Target, the CRISPR-associated endonuclease Cas2 from an uncultured Methanobrevibacter species: MYTLISFDIKYKTNQVKIENILRHFGLKKIQNNTYIGKLNNLEINYIKNNISSTINNNDTLIIFPICDRCYSKKESFGGEIKFREDLYRVF

Starting design, a 92-residue minibinder: SPDDSAIVKVEKLDSDPDDIEFEFTITIRHNGETREFKFRIRRSDFGGFNDAIIIFRHEGFVFIFEIDLDRGRAKVSILAEDGTTFTADLKL

Here is the predicted structure of the unmutated complex.
């Protein structure tokens, strides 16, 4: 399932930890504090648990599950954003 | 502790007919203390998505809201610092 993750983390050290977790599961940074990629339910649960142990008070992280049809309708402007290569789509 | 519990309620607020707002009231009994939290979540907070998992820490608890607007359901999980977990499934 395509998954968009966006966060608002106060301390950079915690943000780096979260970003390392997201990159470990193959998510790609598409904007500041925003990552996208394809995850299964086990990977989403692992991320939920690791985020829960990492965030401080007033930190927030949001996970948006995206259906394949909704993902195919995405648009980008400005620079090229590289999505999963097996989809062969560039905007 | 064995007497720990959580009650989660949700109310649809009539504050903006074009942007549905939900208020979650969470009452947690933990280690002999009772605390109440209120959280408001708007449809517009989802940035146009119908599904979201919202994770944040507040006053020592981690709150996880798994919201499915298409099904009209929410799952709320609450994690205490000592590892105690509460879970509720709600109709929105």
């Amino acid at each position: 399932m395509y998954t968009l993750i966006s966060f608002d983390i106060k301390y950079k050290t915690n943000q780096v930890k979260i970003e390392n977790i997201l990159r470990h599961f193959g998510l790609k940074k598409i904007q500041n504090n925003t990552y996208i990629g394809k995850l299964n339910n086990l990977e989403i649960n692992y991320i939920k648990n690791n985020i829960s142990s990492t965030i401080n008070n007033n930190d927030t992280l949001i996970i948006f599950p995206i259906c394949d049809r909704c993902y195919s309708k995405k648009e980008s402007f400005g620079g090229e954003i590289k999505f999963r290569e097996d989809l062969y789509r560039v905007f | 502790s064995p007497d720990d519990s959580a009650i989660v309620k949700v109310e649809k607020l009539d504050s903006d007919p074009d942007d549905i707002e939900f208020e979650f009231t969470i009452t947690i009994r933990h280690n002999g203390e009772t605390r109440e939290f209120k959280f408001r979540i708007r449809r517009s907070d989802f940035g146009g998505f119908n599904d979201a998992i919202i994770i944040f820490r507040h006053e020592g608890f981690v709150f996880i809201f798994e919201i499915d607007l298409d099904r009209g359901r929410a799952k709320v999980s609450i994690l205490a610092e000592d590892g105690t977990t509460f879970t509720a499934d709600l109709k929105l």

At the site, the binder's fourth strand pairs with the target strand carrying L61 and I63, and binder F49 rests on a hydrophobic patch of target L4, F64 and I66. Alongside lie the target's helix bearing K48 and S52 and its I55 to N57 loop. All structures and binding effects here come from computation, not measurement.

Each candidate mutates the parent, the best binder so far.

## Candidate 1

What happens with F to Q at position 56, on the fourth strand?

Prediction: It underperforms in silico. Binder F56 only grazes target I55, D59 and T60, yet glutamine leaves no reliable pose. Perhaps this position needs a nonpolar side chain.

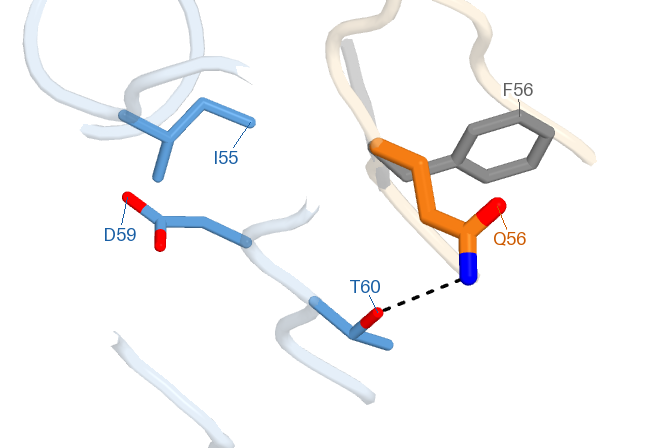
F to Q at position 56 near target I55, D59 and T60, with the old side chain gray, the new orange and the target blue. These views use one predicted model apiece and draw its polar contacts as dashes; some don't hold up in repeat predictions, and the text doesn't count them.

## Candidate 2

How does F to L at loop position 49 fare?

Prediction: Predicted affinity decreases. The ring packs against target L4, F64 and I66, while the leucine variant cannot be placed with confidence. Leucine is hydrophobic too, but probably covers too little of the patch.

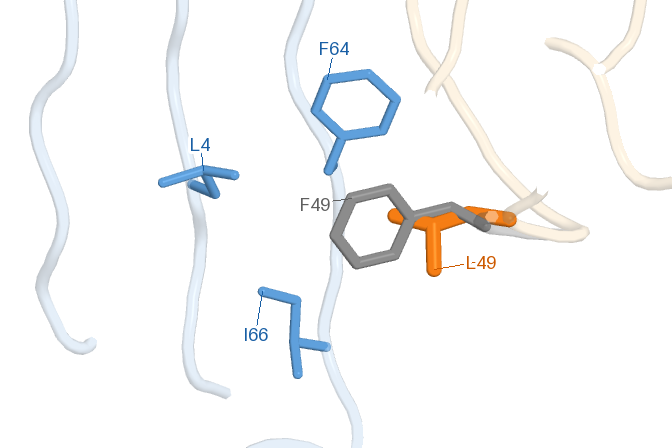
F to L at position 49, with target L4, F64 and I66.

## Candidate 3

And I to F at position 54, on the fourth strand?

Prediction: This is predicted to impair binding. Isoleucine lies against target I62; with phenylalanine, the pose becomes uncertain. The ring may be too bulky beside the paired strands.

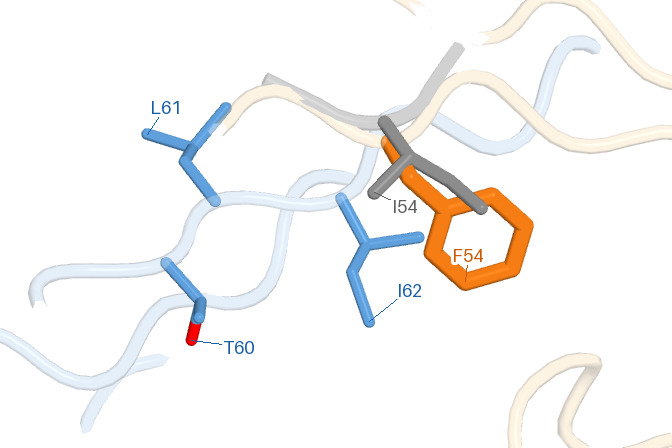
I to F at position 54, with target T60, L61 and I62.

## Candidate 4

What about F to M at position 56 with R to K at position 57?

Prediction: The pair outperforms in silico and becomes the parent. Methionine brushes the same residues as phenylalanine. Lysine keeps arginine's packing on target I55, N56 and N57 and its backbone pairing with N58, but drops the hydrogen bonds to the S52 and I55 backbone. The contacts do not explain the gain, and this candidate cannot credit either mutation alone.

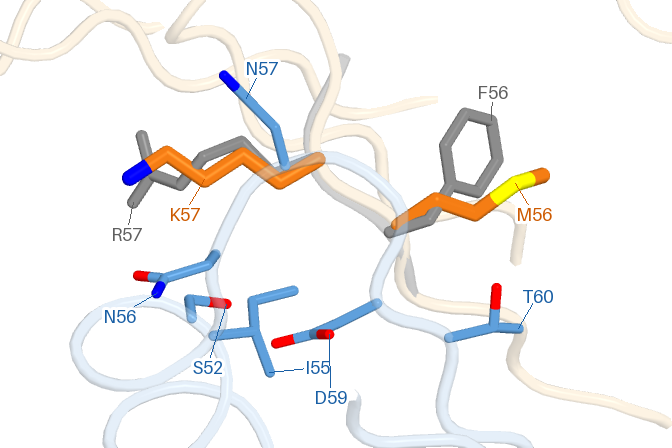
F to M at position 56 and R to K at position 57, with target S52, I55, N56, N57, D59 and T60.

## Candidate 5

What follows from F to T at position 49?

Prediction: Predicted affinity decreases sharply. No dependable pose replaces the packing on target L4, F64 and I66. Small, polar threonine presumably suits this greasy surface even less than leucine.

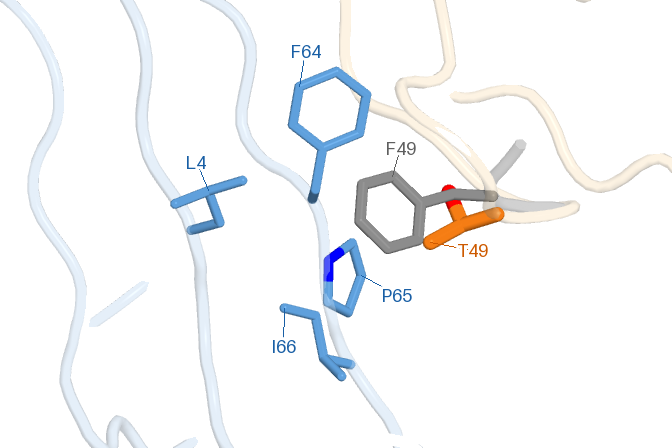
F to T at position 49, laid onto the parent's pose, with target L4, F64, P65 and I66.

## Candidate 6

Does E to Q at loop position 59 matter?

Prediction: Predicted affinity holds about steady, and the parent stays. Both residues hydrogen-bond to target N57 through their backbone, which plausibly makes the charge dispensable.

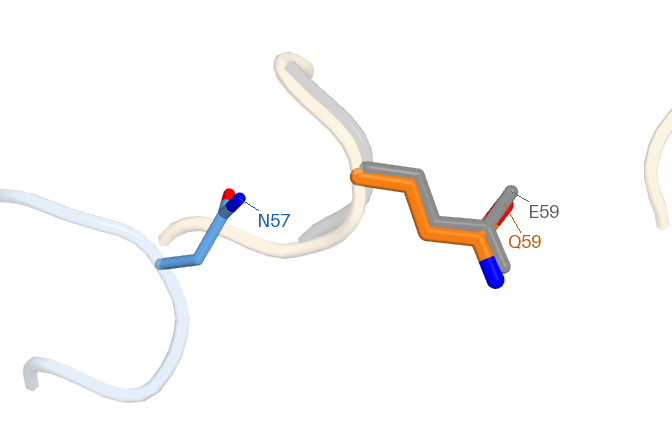
E to Q at position 59, with target N57.

## Candidate 7

What does D to R at position 51, on the fourth strand, do?

Prediction: It is predicted to improve binding greatly and is carried forward. Aspartate scarcely reaches target F64 and P65 in the parent, whereas arginine packs on P65. Its long hydrocarbon stem likely suits the proline ring, though the reversed charge may also contribute.

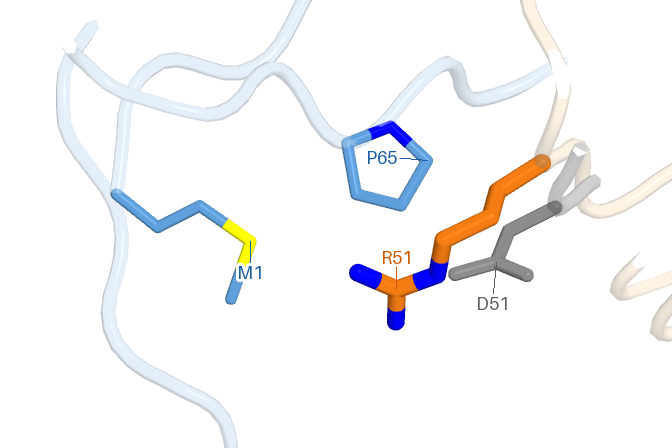
D to R at position 51, with target M1 and P65.

## Candidate 8

How about S to T at position 44 with F to W at position 49, both in a loop?

Prediction: The pair badly underperforms in silico. Neither residue at 44 makes lasting target contact. Tryptophan keeps target F64 but loses L4 and I66, so an oversized ring is the likelier cause, although it is not tested alone.

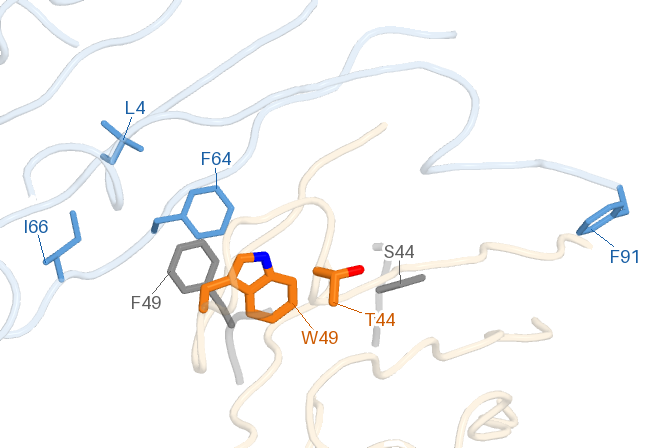
S to T at position 44 and F to W at position 49, with target L4, F64, I66 and F91.

## Candidate 9

What comes of I to V at position 54 with K to R at position 57?

Prediction: Predicted affinity decreases steeply. The parent's residues contact target I62 and the I55 to N58 stretch, but the variant has no trustworthy pose. Shorter valine might lose its reach to I62, though the two effects cannot be separated here.

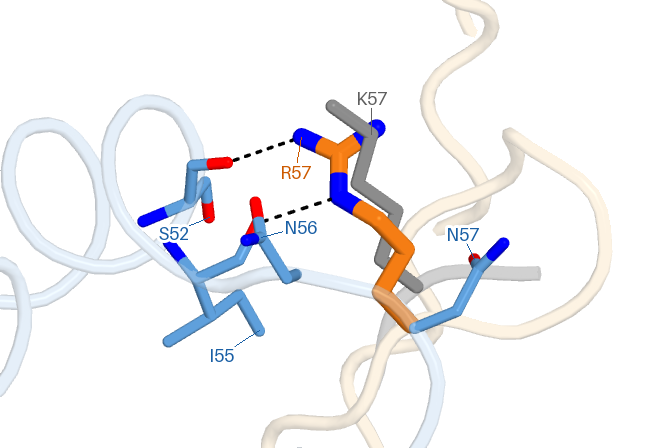
K to R at position 57, with target S52, I55, N56 and N57.

## Candidate 10

What if we combine E to D at position 59 with I to V at position 64, on the fifth strand?

Prediction: It roughly matches the parent in silico and is not kept. The backbone bond to target N57 persists. Valine packs on target K48, where isoleucine skims K48 and S52, and binder V62 gains contact with target I55. These adjustments apparently add little.

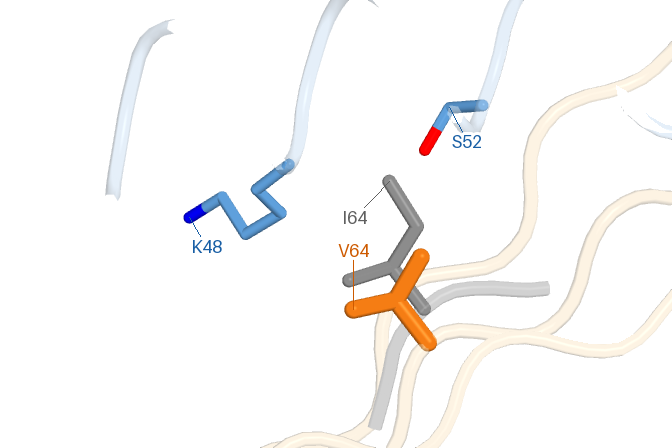
I to V at position 64, with target K48 and S52.

## Candidate 11

Where does I to A at position 53, on the fourth strand, lead?

Prediction: It is predicted to impair binding severely. Isoleucine packs on target K48 and pairs backbones with I63; alanine yields no convincing pose. Alanine could make the same backbone bond, so lost bulk or a weaker tendency to form strands is probably responsible.

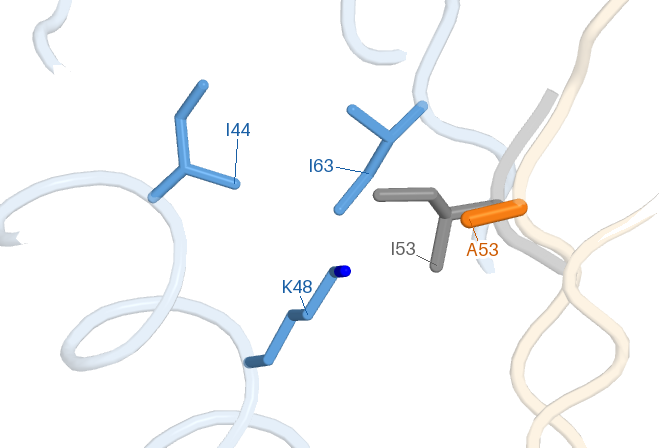
I to A at position 53, with target I44, K48 and I63.

## Candidate 12

What does K to R at position 57 do alone?

Prediction: It underperforms in silico by a wide margin. Arginine keeps lysine's packing and restores hydrogen bonds to the backbone of target S52 and I55, so the contacts do not explain the loss. The result suggests that lysine helps candidate 4 and that arginine could account for candidate 9.

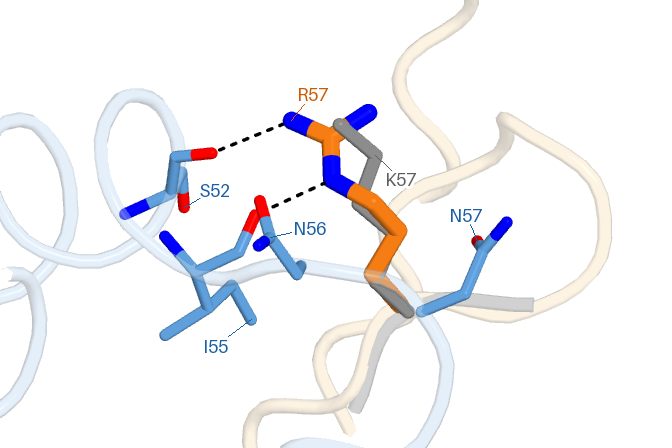
K to R at position 57, with target S52, I55, N56 and N57.

## Candidate 13

How does the binder respond to D to L at loop position 45?

Prediction: Predicted affinity increases, and this becomes the parent. Aspartate hardly meets target F64, while leucine nestles against I62, L87 and Y88. Replacing a charge with hydrocarbon likely buries more of these nonpolar surfaces.

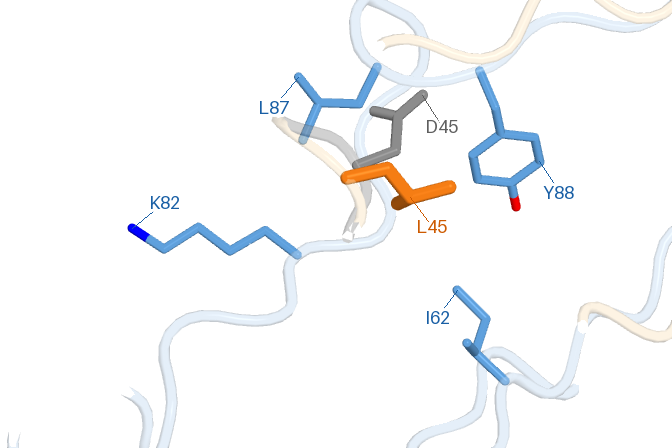
D to L at position 45, the old binder laid onto the new pose, with target I62, K82, L87 and Y88.

## Candidate 14

What about R to V at position 42, on the third strand, with E to D at position 66, on the fifth?

Prediction: Together they are predicted to impair binding. Arginine hydrogen-bonds to the backbone of target D86 and pairs and packs with L87; valine merely brushes L87. Aspartate, shorter than glutamate, loses the salt bridge to target K48. Binder M56 also slips off target T60. Either mutation could be responsible.

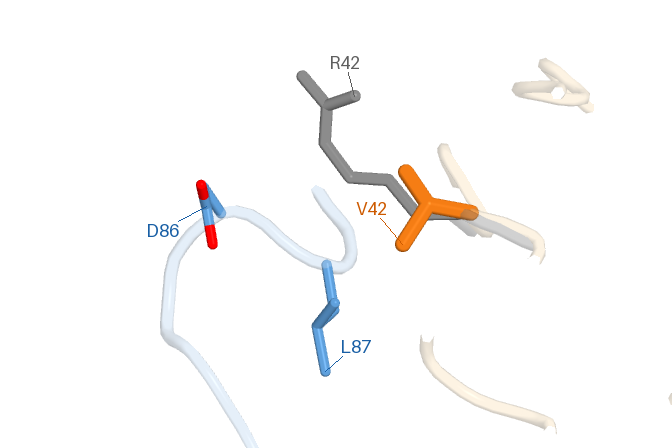
R to V at position 42, with target D86 and L87.

## Candidate 15

Does E to P at loop position 81 change anything?

Prediction: Predicted affinity barely moves, so the parent stands. Neither residue steadily touches the target. Elsewhere, binder K57 trades its backbone pairing with target D59 for a hydrogen bond to the I55 backbone.

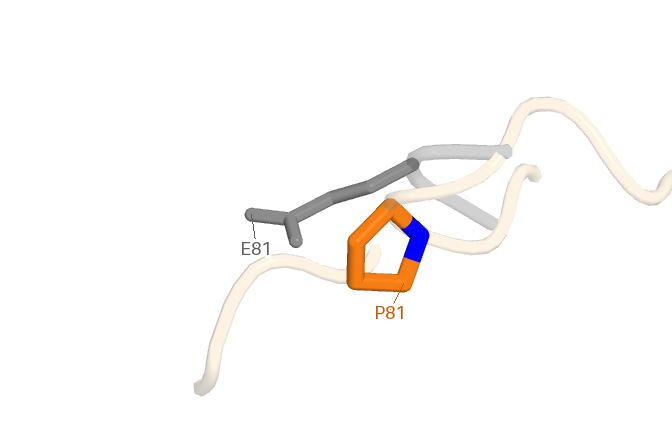
E to P at position 81, with no target residue near enough to draw.

## Candidate 16

And R to K at position 40, on the third strand?

Prediction: The two perform about equally in silico, and arginine stays. Both pair backbones with target R89 and pack on F91, a role that either long side chain can apparently fill.

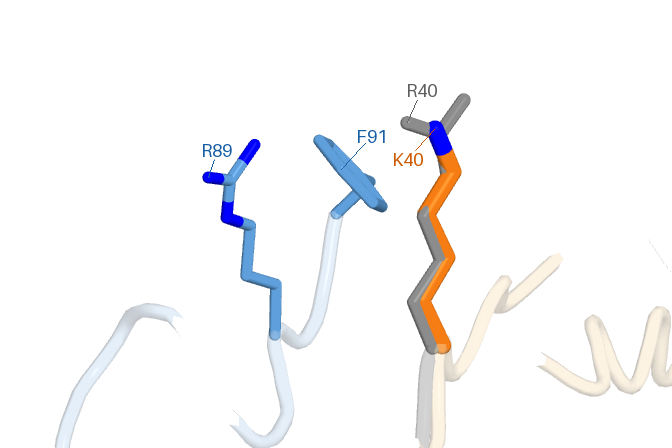
R to K at position 40, with target R89 and F91.

## What the predictions favor

The best design is candidate 13, which far outperforms the start in silico and has a confidently modelled interface. It carries L45, R51, M56 and K57.

Final sequence: SPDDSAIVKVEKLDSDPDDIEFEFTITIRHNGETREFKFRIRRSLFGGFNRAIIIMKHEGFVFIFEIDLDRGRAKVSILAEDGTTFTADLKL

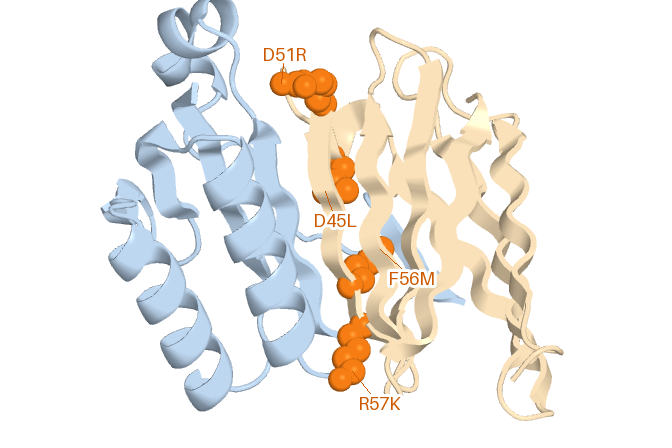
The final complex, target pale blue and binder pale orange, with side chains that differ from the start as orange spheres.

The predictions favor a binder that pairs with two target strands: positions 53, 55 and 57 along target N58 to I63, and positions 38, 40 and 42 along L87 to F91. Hydrophobic side chains support that pairing: phenylalanine at 49 for target L4, F64, I66 and F77, isoleucine at 53 and 54, and leucine at 45 for I62, L87 and Y88. Nonpolar methionine suits 56.

Among charged residues, they favor arginine at 51 against target P65, lysine at 57, and keeping R42 and E66 together. Positions 40, 59 and 81 tolerate the substitutions tried. The changes to avoid are resizing the side chain at 49, a ring at 54, alanine at 53, glutamine at 56 and arginine at 57, despite its extra hydrogen bonds.